User: The target is a YbaK/aminoacyl-tRNA synthetase-associated domain-containing protein from Mucoromycota.

Target sequence: MQILSGKTFMKRDLGKRQNQKIFQDMRRELYSMLVYQACQTSTLADMCRYYEVEPDYYEWSLNRRAYKLQTSVASLCKSVVFENTRCEHNDFTDAGNSKYYCVITQYITSINTSKMIDKVRELTDNSISKKKYNFRLTSAENSFALTGYDNNGVCPMGMNQKIPIILSKAITELKPAIMFLGAGDVNWKIAVPIEDFIRETNCLIMDLS

Starting minibinder: SEVFEEIMKSLKEIREKFESAKSKEEAKETLAEYAEVVREANRLIKEGKFSADEVEEIIELARALKELAHKLVSS

Structure prediction before any mutation:
């Protein structure tokens, strides 16, 4: 161990960019700890598998990502937070009339917001006018406040707030019945058994394609 | 810094709880408390409240606690 050398002090001037990378790497590790805790304190304990991926993983094609994880492209999923911009309250307890929704979908599909409106309204027996709905991805700031995860790392396990979770119906049809999600950190993926996830979360299943 | 000492104190108290846990259920309760401290630390790091050395110390202790928790709560 070098204690006190002028050479050591000069090496510490490696620049602001290296310090920012260190902070980012360390915060990413904290995110993975939150997902781990949520799983291990739920009925998903010991049912999930964690995979470390390269720092440039999100620059890869979906086929390369699937090969790395030894899975299909269809099983690659993401979680995103939608906001009903016409919701006049901030309550999350009524899934038919919530301000925010965590939506889980496959990377190979897009979310049809018109279908989402129809499916959410069905939960109210269509008692709320379509004019009361406009679904849009919420801001990065709101997503972080609601979930505790940065964008690209949103995970439905361990969110700060218990907002309604919507699972795309296509995911429930996967064979094998395993979905791959972000695990709070861009370098970690989690393989989750779908039926156990549904049972644990009581998530809503909707056709959003 | 003052907020750093508070986070470290909380993590050390959690370590004591893990070390004295008498059952998997007690360890899981402590793991939930651990998660709350980790959430707060992550928020404060994002707000720039810590030096690089302070962040490194927080992460190092938090990682050690995760390893300890894993031994206690895994089947």

Advisor: All structures and binding changes here are computed predictions, not measurements.

User: The first round is Y34->W + V73->I. Binder Y34 rests against target M33, and V73 against target Q40. Is predicted binding weaker or stronger?

Advisor: Stronger, so this becomes the incumbent. W34 keeps target M33 and adds Q37, while I73 has no steady contact. The larger ring plausibly covers more of the target helix, though neither substitution is tested alone.

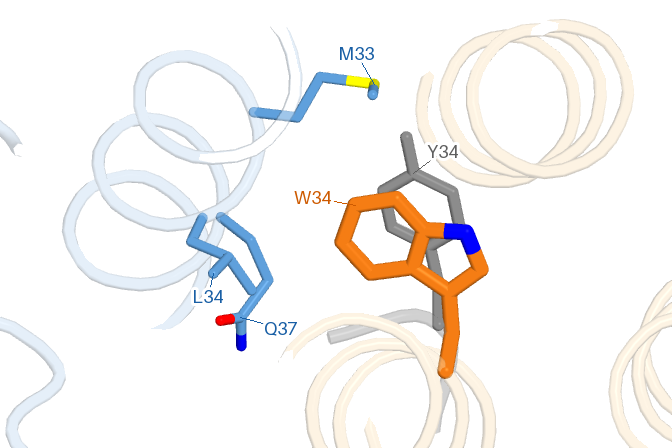
Y34->W beside target M33, L34 and Q37, with the old side chain gray, the new one orange and target residues blue. Here and below, any dashes link polar atoms that lie close in one sampled model; the text follows the consensus of the predictions, so the two can differ.

User: Binder R43 touches target F144, and E56 touches target M26. True or false: R43->I + E56->V would cost some binding.

Advisor: True, binding is predicted to fall, and the incumbent stays. V56 still meets target M26, but I43 loses target F144. The shorter side chain may lack the reach, although removing either charge could also matter.

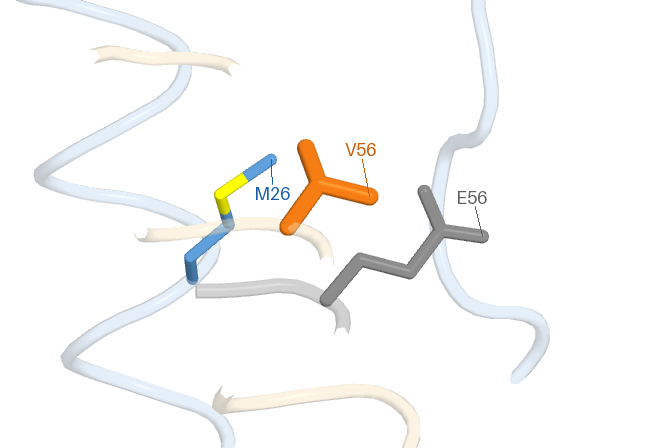
E56->V beside target M26.

User: Binder N42 hydrogen-bonds to target R27 and Y31 and touches L30. Binder I45 and K46 both meet target R27, and K46 also touches target F144 and forms a salt bridge with D150. Rate N42->V + I45->Y + K46->Q: helps, hurts, or neutral?

Advisor: It hurts badly in the prediction and is dropped. No reliable binding arrangement emerges. Valine cannot make asparagine's side-chain hydrogen bonds, which is one possible cause among several.

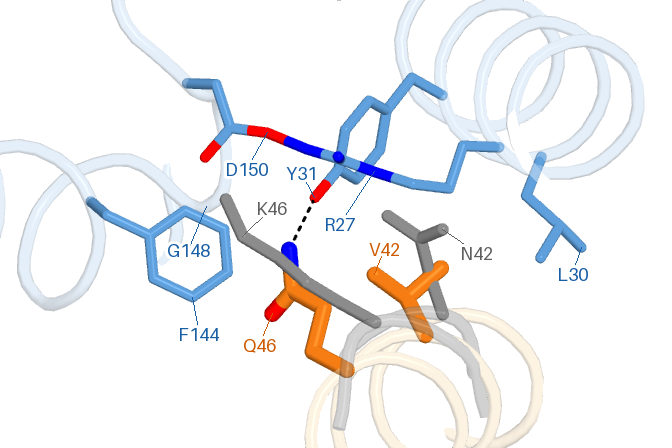
K46->Q and N42->V near target R27, Y31, F144 and D150.

User: Binder A32 grazes target Q37, while R39 lies against target L34 and hydrogen-bonds to N160. Weaker or stronger with A32->H + R39->L?

Advisor: Far weaker, as modelled, so the incumbent holds. The binder's placement becomes uncertain. Leucine offers hydrophobic bulk but lacks arginine's polar tip, which the target loop around N160 may need.

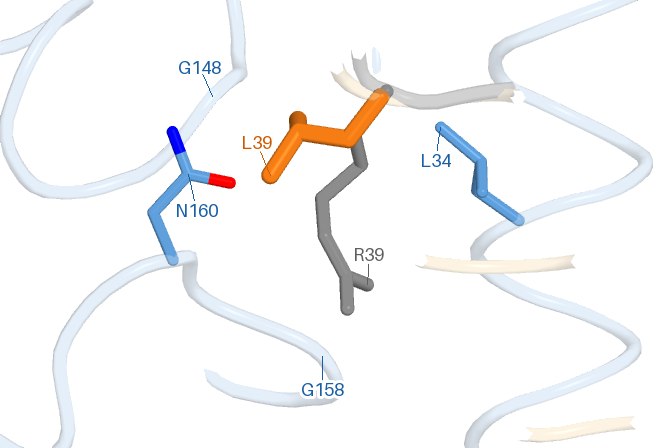
R39->L, overlaid on the incumbent's pose, near target L34, G158 and N160.

User: Binder N42 bonds to target R27 and Y31, and A62 just brushes target M33. True or false: N42->T + A62->E would cost binding.

Advisor: True, the predicted loss is large, and neither is kept. There is no dependable complex to inspect. Threonine may be too short for asparagine's bonds, or glutamate may bring an unwelcome charge beside the methionine.

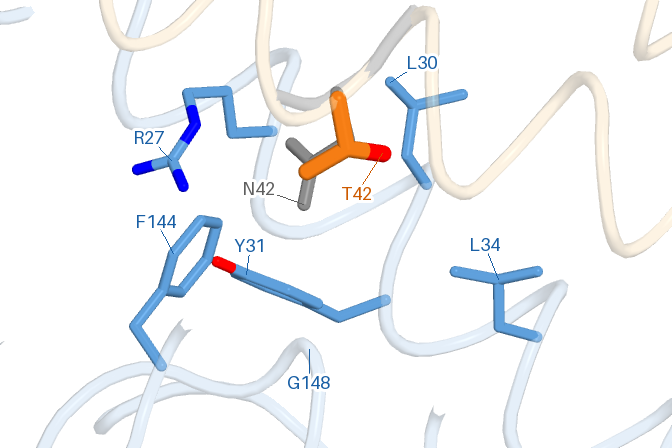
N42->T, overlaid on the incumbent's pose, near target R27, L30 and Y31.

User: Binder W34 covers target M33 and Q37, and R39 reaches target L34 and N160. Does W34->F + R39->E help, hurt, or neither?

Advisor: It sharply hurts predicted binding, so the incumbent stands. The new contacts are too uncertain to read. Another loss involving R39 suggests that arginine matters, though the smaller ring at binder position 34 could contribute.

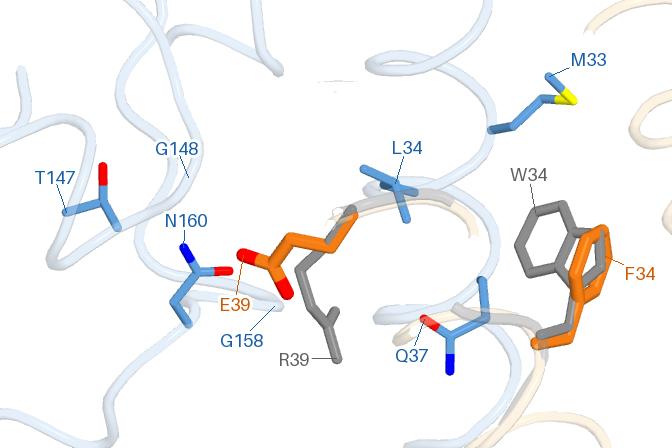
R39->E and W34->F, overlaid on the incumbent's pose, near target M33, L34, Q37 and N160.

User: Binder R43 meets target F144, and K66 lies across target M33 and Y36. Weaker or stronger with R43->Y + K66->R?

Advisor: Much weaker by prediction, and the pair is discarded. Y43 only skims target F144, R66 keeps both partners, and binder N42 gains packing against target R27. These modest shifts do not explain so large a loss.

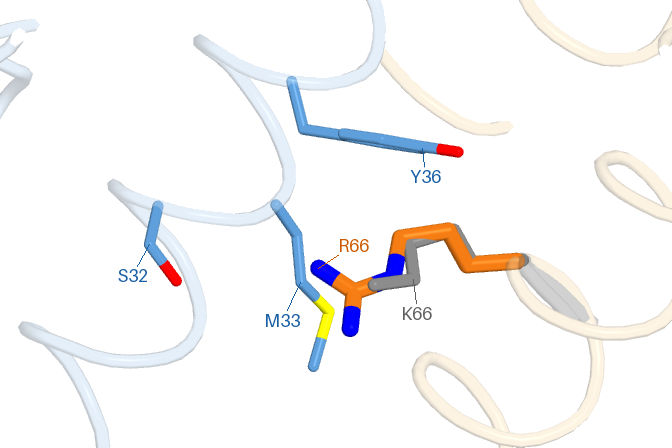
K66->R beside target S32, M33 and Y36.

User: Binder L31 touches target Q37 and T41, while binder A35, R39 and I45 rest on target Q37, L34 and R27, respectively. True or false: L31->M + A35->G + R39->V + I45->M would cost binding.

Advisor: True, computed binding drops steeply, and none carries forward. The binder finds no convincing position. Valine cannot supply R39's hydrogen bond to target N160, and glycine may loosen the helix, but the four effects cannot be separated.

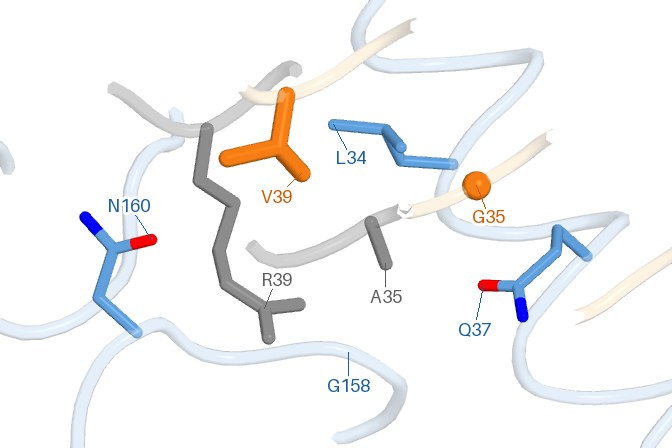
R39->V and A35->G near target L34, Q37, G158 and N160.

User: Binder A62 scarcely reaches target M33, and R63 forms a salt bridge with target E29. How does A62->F + R63->H rate?

Advisor: It is predicted to hurt greatly, leaving the incumbent in place. No trustworthy pose results. Phenylalanine may crowd the interface, while histidine, shorter than arginine and mostly uncharged, is unlikely to preserve the salt bridge.

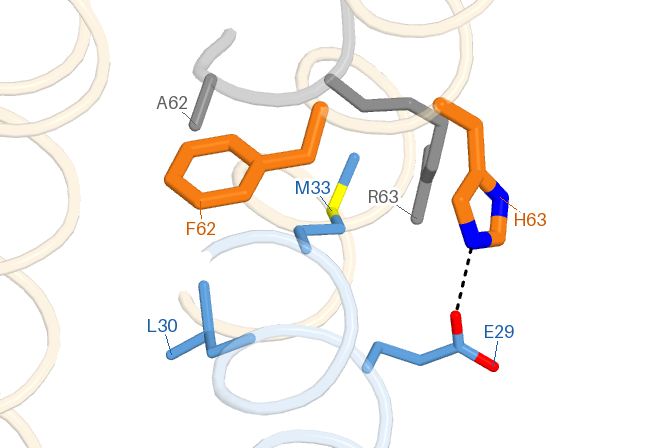
R63->H and A62->F near target E29, L30 and M33.

User: Binder K46 touches target R27 and F144 and pairs with D150, while binder K66 spans target M33 and Y36. Weaker or stronger with K46->L + K66->L?

Advisor: Far weaker in the prediction, so this variant is set aside. L46 retains target R27 and F144 without the salt bridge, and L66 touches only target M33. The lost contacts may matter in this particular design, but neither leucine can be blamed individually.

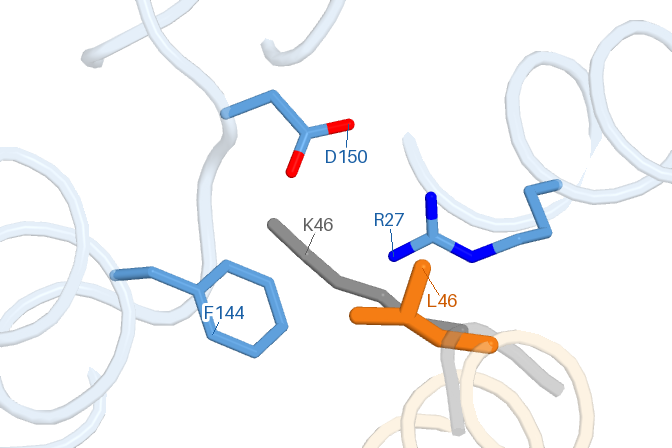
K46->L beside target R27, F144 and D150.

User: Binder N42 bonds to target R27 and Y31, I45 leans on target R27, and R63 pairs with target E29. True or false: N42->D + I45->Y + R63->A would cost binding.

Advisor: True, a heavy loss is expected, and the incumbent remains. The complex cannot be placed with confidence. Aspartate lacks asparagine's hydrogen-bond donor, alanine cannot form a salt bridge, and tyrosine adds bulk. Any of these could be responsible.

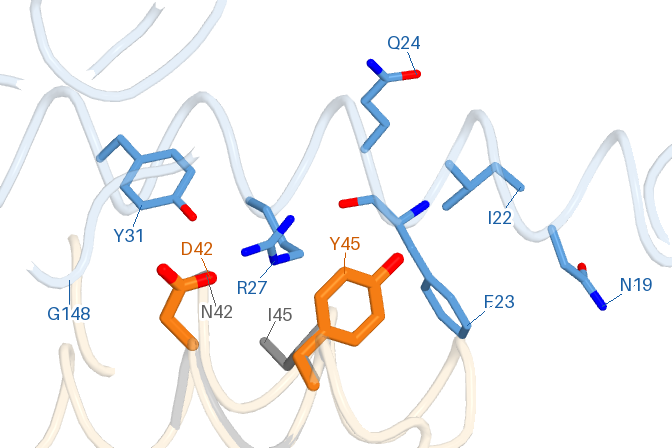
I45->Y and N42->D, overlaid on the incumbent's pose, near target F23, R27 and Y31.

User: Binder A32 lightly brushes target Q37, and V55 sits against target F23 and M26. Rate A32->Y + V55->A: helps, hurts, or neutral?

Advisor: It helps predicted binding and becomes the incumbent. Y32 still only grazes target Q37, and A55 keeps both partners. Binder V38 and A62 now press against target M33, while K66 leaves it. The smaller alanine might let the helices settle differently, though its effect is not isolated.

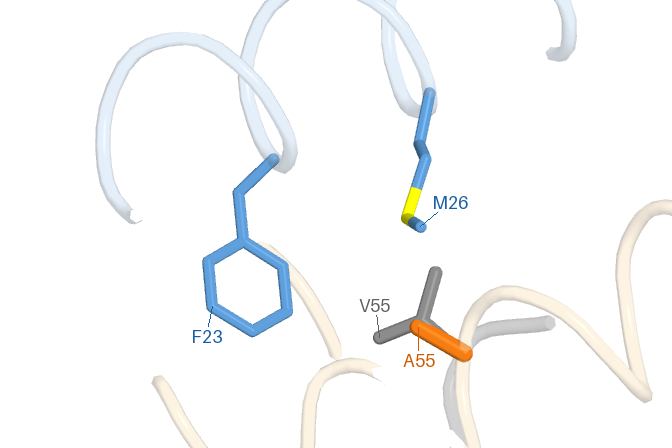
V55->A beside target F23 and M26.

User: Binder F18 has no steady target contact, while A52, A62 and K66 touch target F23, M33 and Y36, respectively. Weaker or stronger with F18->L + A52->I + A62->I + K66->L?

Advisor: Stronger, as computed, and all four carry forward. I52 reaches target N19, I22 and F23, I62 meets target L30 and M33, and L66 spans target M33 and Y36. Binder K28 gains target T41 and R63 gains target M33, while binder A35, V38 and A55 lose target Q37, M33 and F23, respectively. Fuller coverage of the target's hydrophobic helix face probably outweighs those losses.

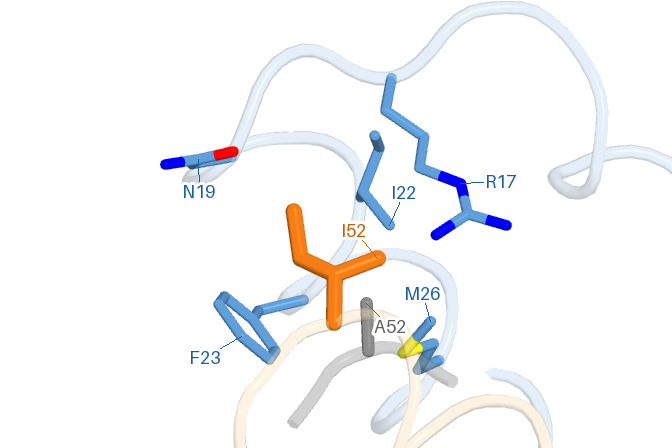
A52->I near target N19, I22 and F23.

User: Binder E36 skims target N160, and I59 nestles against target M26 and L30. True or false: E36->V + I59->K would cost binding.

Advisor: True, modelled binding falls a long way, and both are rejected. No clear arrangement survives. Burying lysine's charge against methionine and leucine is a likely cause, although valine's poorer fit to a helix may contribute.

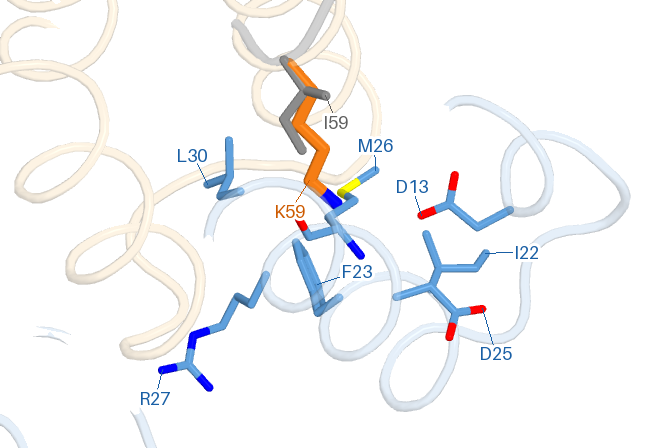
I59->K, overlaid on the incumbent's pose, near target F23, M26 and L30.

User: Binder K28 touches target T41, N42 bonds to target R27 while touching L30 and Y31, and binder I62 meets target L30 and M33. How does K28->N + N42->Y + I62->M rate?

Advisor: It hurts severely by prediction, so the incumbent is unchanged. The pose is unreliable. Tyrosine may be too large for asparagine's site. Every replacement of N42 so far accompanies a large loss, though always alongside other substitutions.

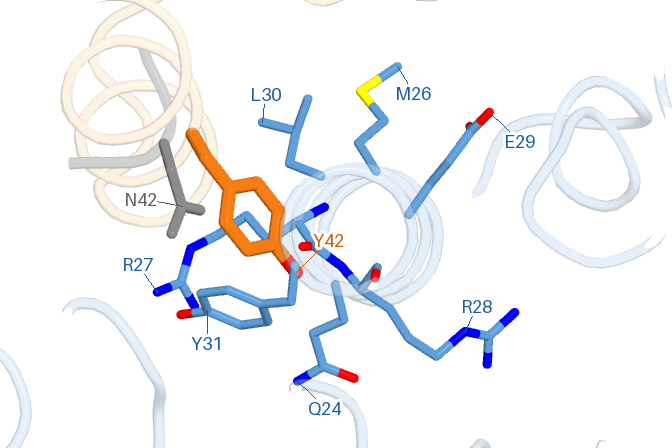
N42->Y, overlaid on the incumbent's pose, near target R27, L30 and Y31.

User: Binder D53 has no steady target partner, while H70 rests on target Y36 and hydrogen-bonds to it. Weaker or stronger with D53->Q + H70->W?

Advisor: Weaker, as predicted, and the incumbent stays. Q53 also lacks a steady partner, but the binder adopts a different pose, with W70 against target F23. That suggests histidine's bond to target Y36 helps set the binder's orientation.

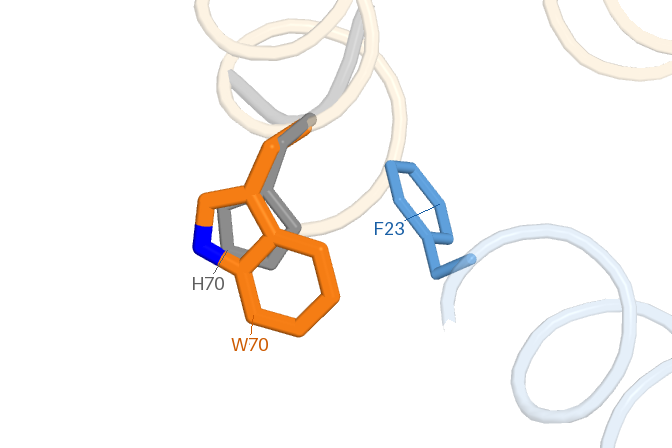
H70->W beside target F23, with the old binder overlaid on the new pose.

User: Binder K46 touches target F144, pairs with D150 and lies against the like-charged R27. Binder I59 meets target M26 and L30, and A69 has no steady contact. True or false: K46->L + I59->V + A69->G would cost binding.

Advisor: False; it gains predicted binding and becomes the incumbent. L46 keeps target R27 and F144, V59 keeps both partners, and G69 makes no steady contact. Binder A55 regains target F23, and L66 picks up target Q37 as binder L31 loses it. Leucine gives up the salt bridge but may relieve charge repulsion. Binder L46 and L66 fare badly together in round ten, so their value seems to depend on the surrounding residues.

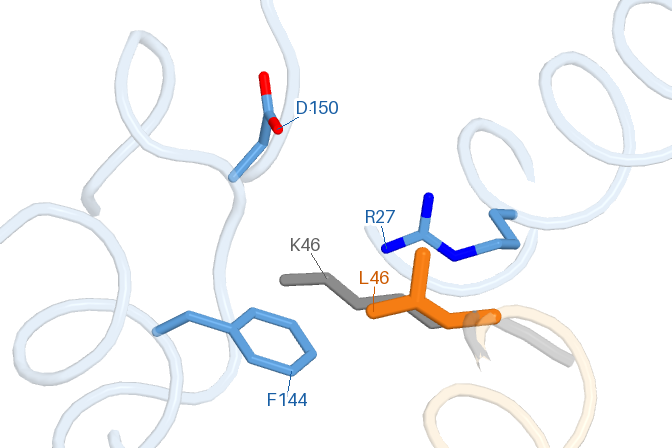
K46->L near target R27, F144 and D150.

User: Which design is best overall?

Advisor: This last incumbent, which is predicted to bind far better than the starting design and has a confidently modelled interface.

Final sequence: SEVFEEIMKSLKEIREKLESAKSKEEAKETLYEWAEVVREANRLILEGKFSIDEAEEIVELIRALLELGHKLISS

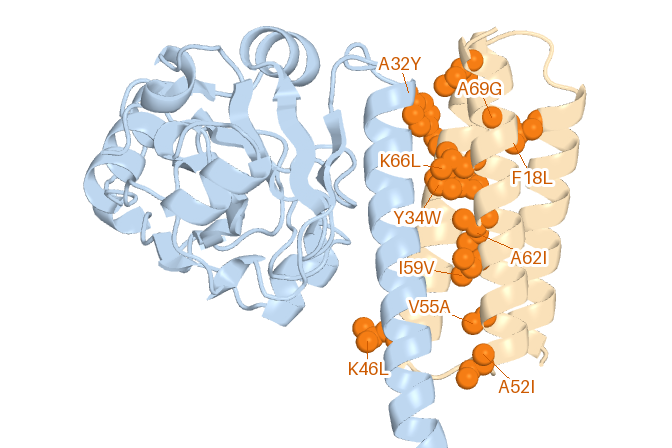
The whole final complex, with the target pale blue, the binder pale orange and side chains that differ from the start as orange spheres.

User: What does this target want from a binder?

Advisor: The predictions favor two helices covering the hydrophobic stripe of target F23, M26, L30, M33 and L34. One binder helix supplies aliphatic I52, V59, I62 and L66, with a small A55 among them. The other supplies a broad aromatic ring at W34 and nonpolar V38, I45 and L46.

They also favor polar anchors around that core. Binder N42 hydrogen-bonds to target R27, R39 to the backbone of target G158, Y32 to the backbone of target T41, and H70 to target Y36, while R63 pairs with target E29.

They disfavor replacing binder N42 or R39 most consistently, and variants replacing R43, R63 or H70 also lose ground. Charge at binder position 59 or 62, and aromatic bulk at 42, 45 or 62, look best avoided. Because every round combines substitutions, these preferences remain inferences.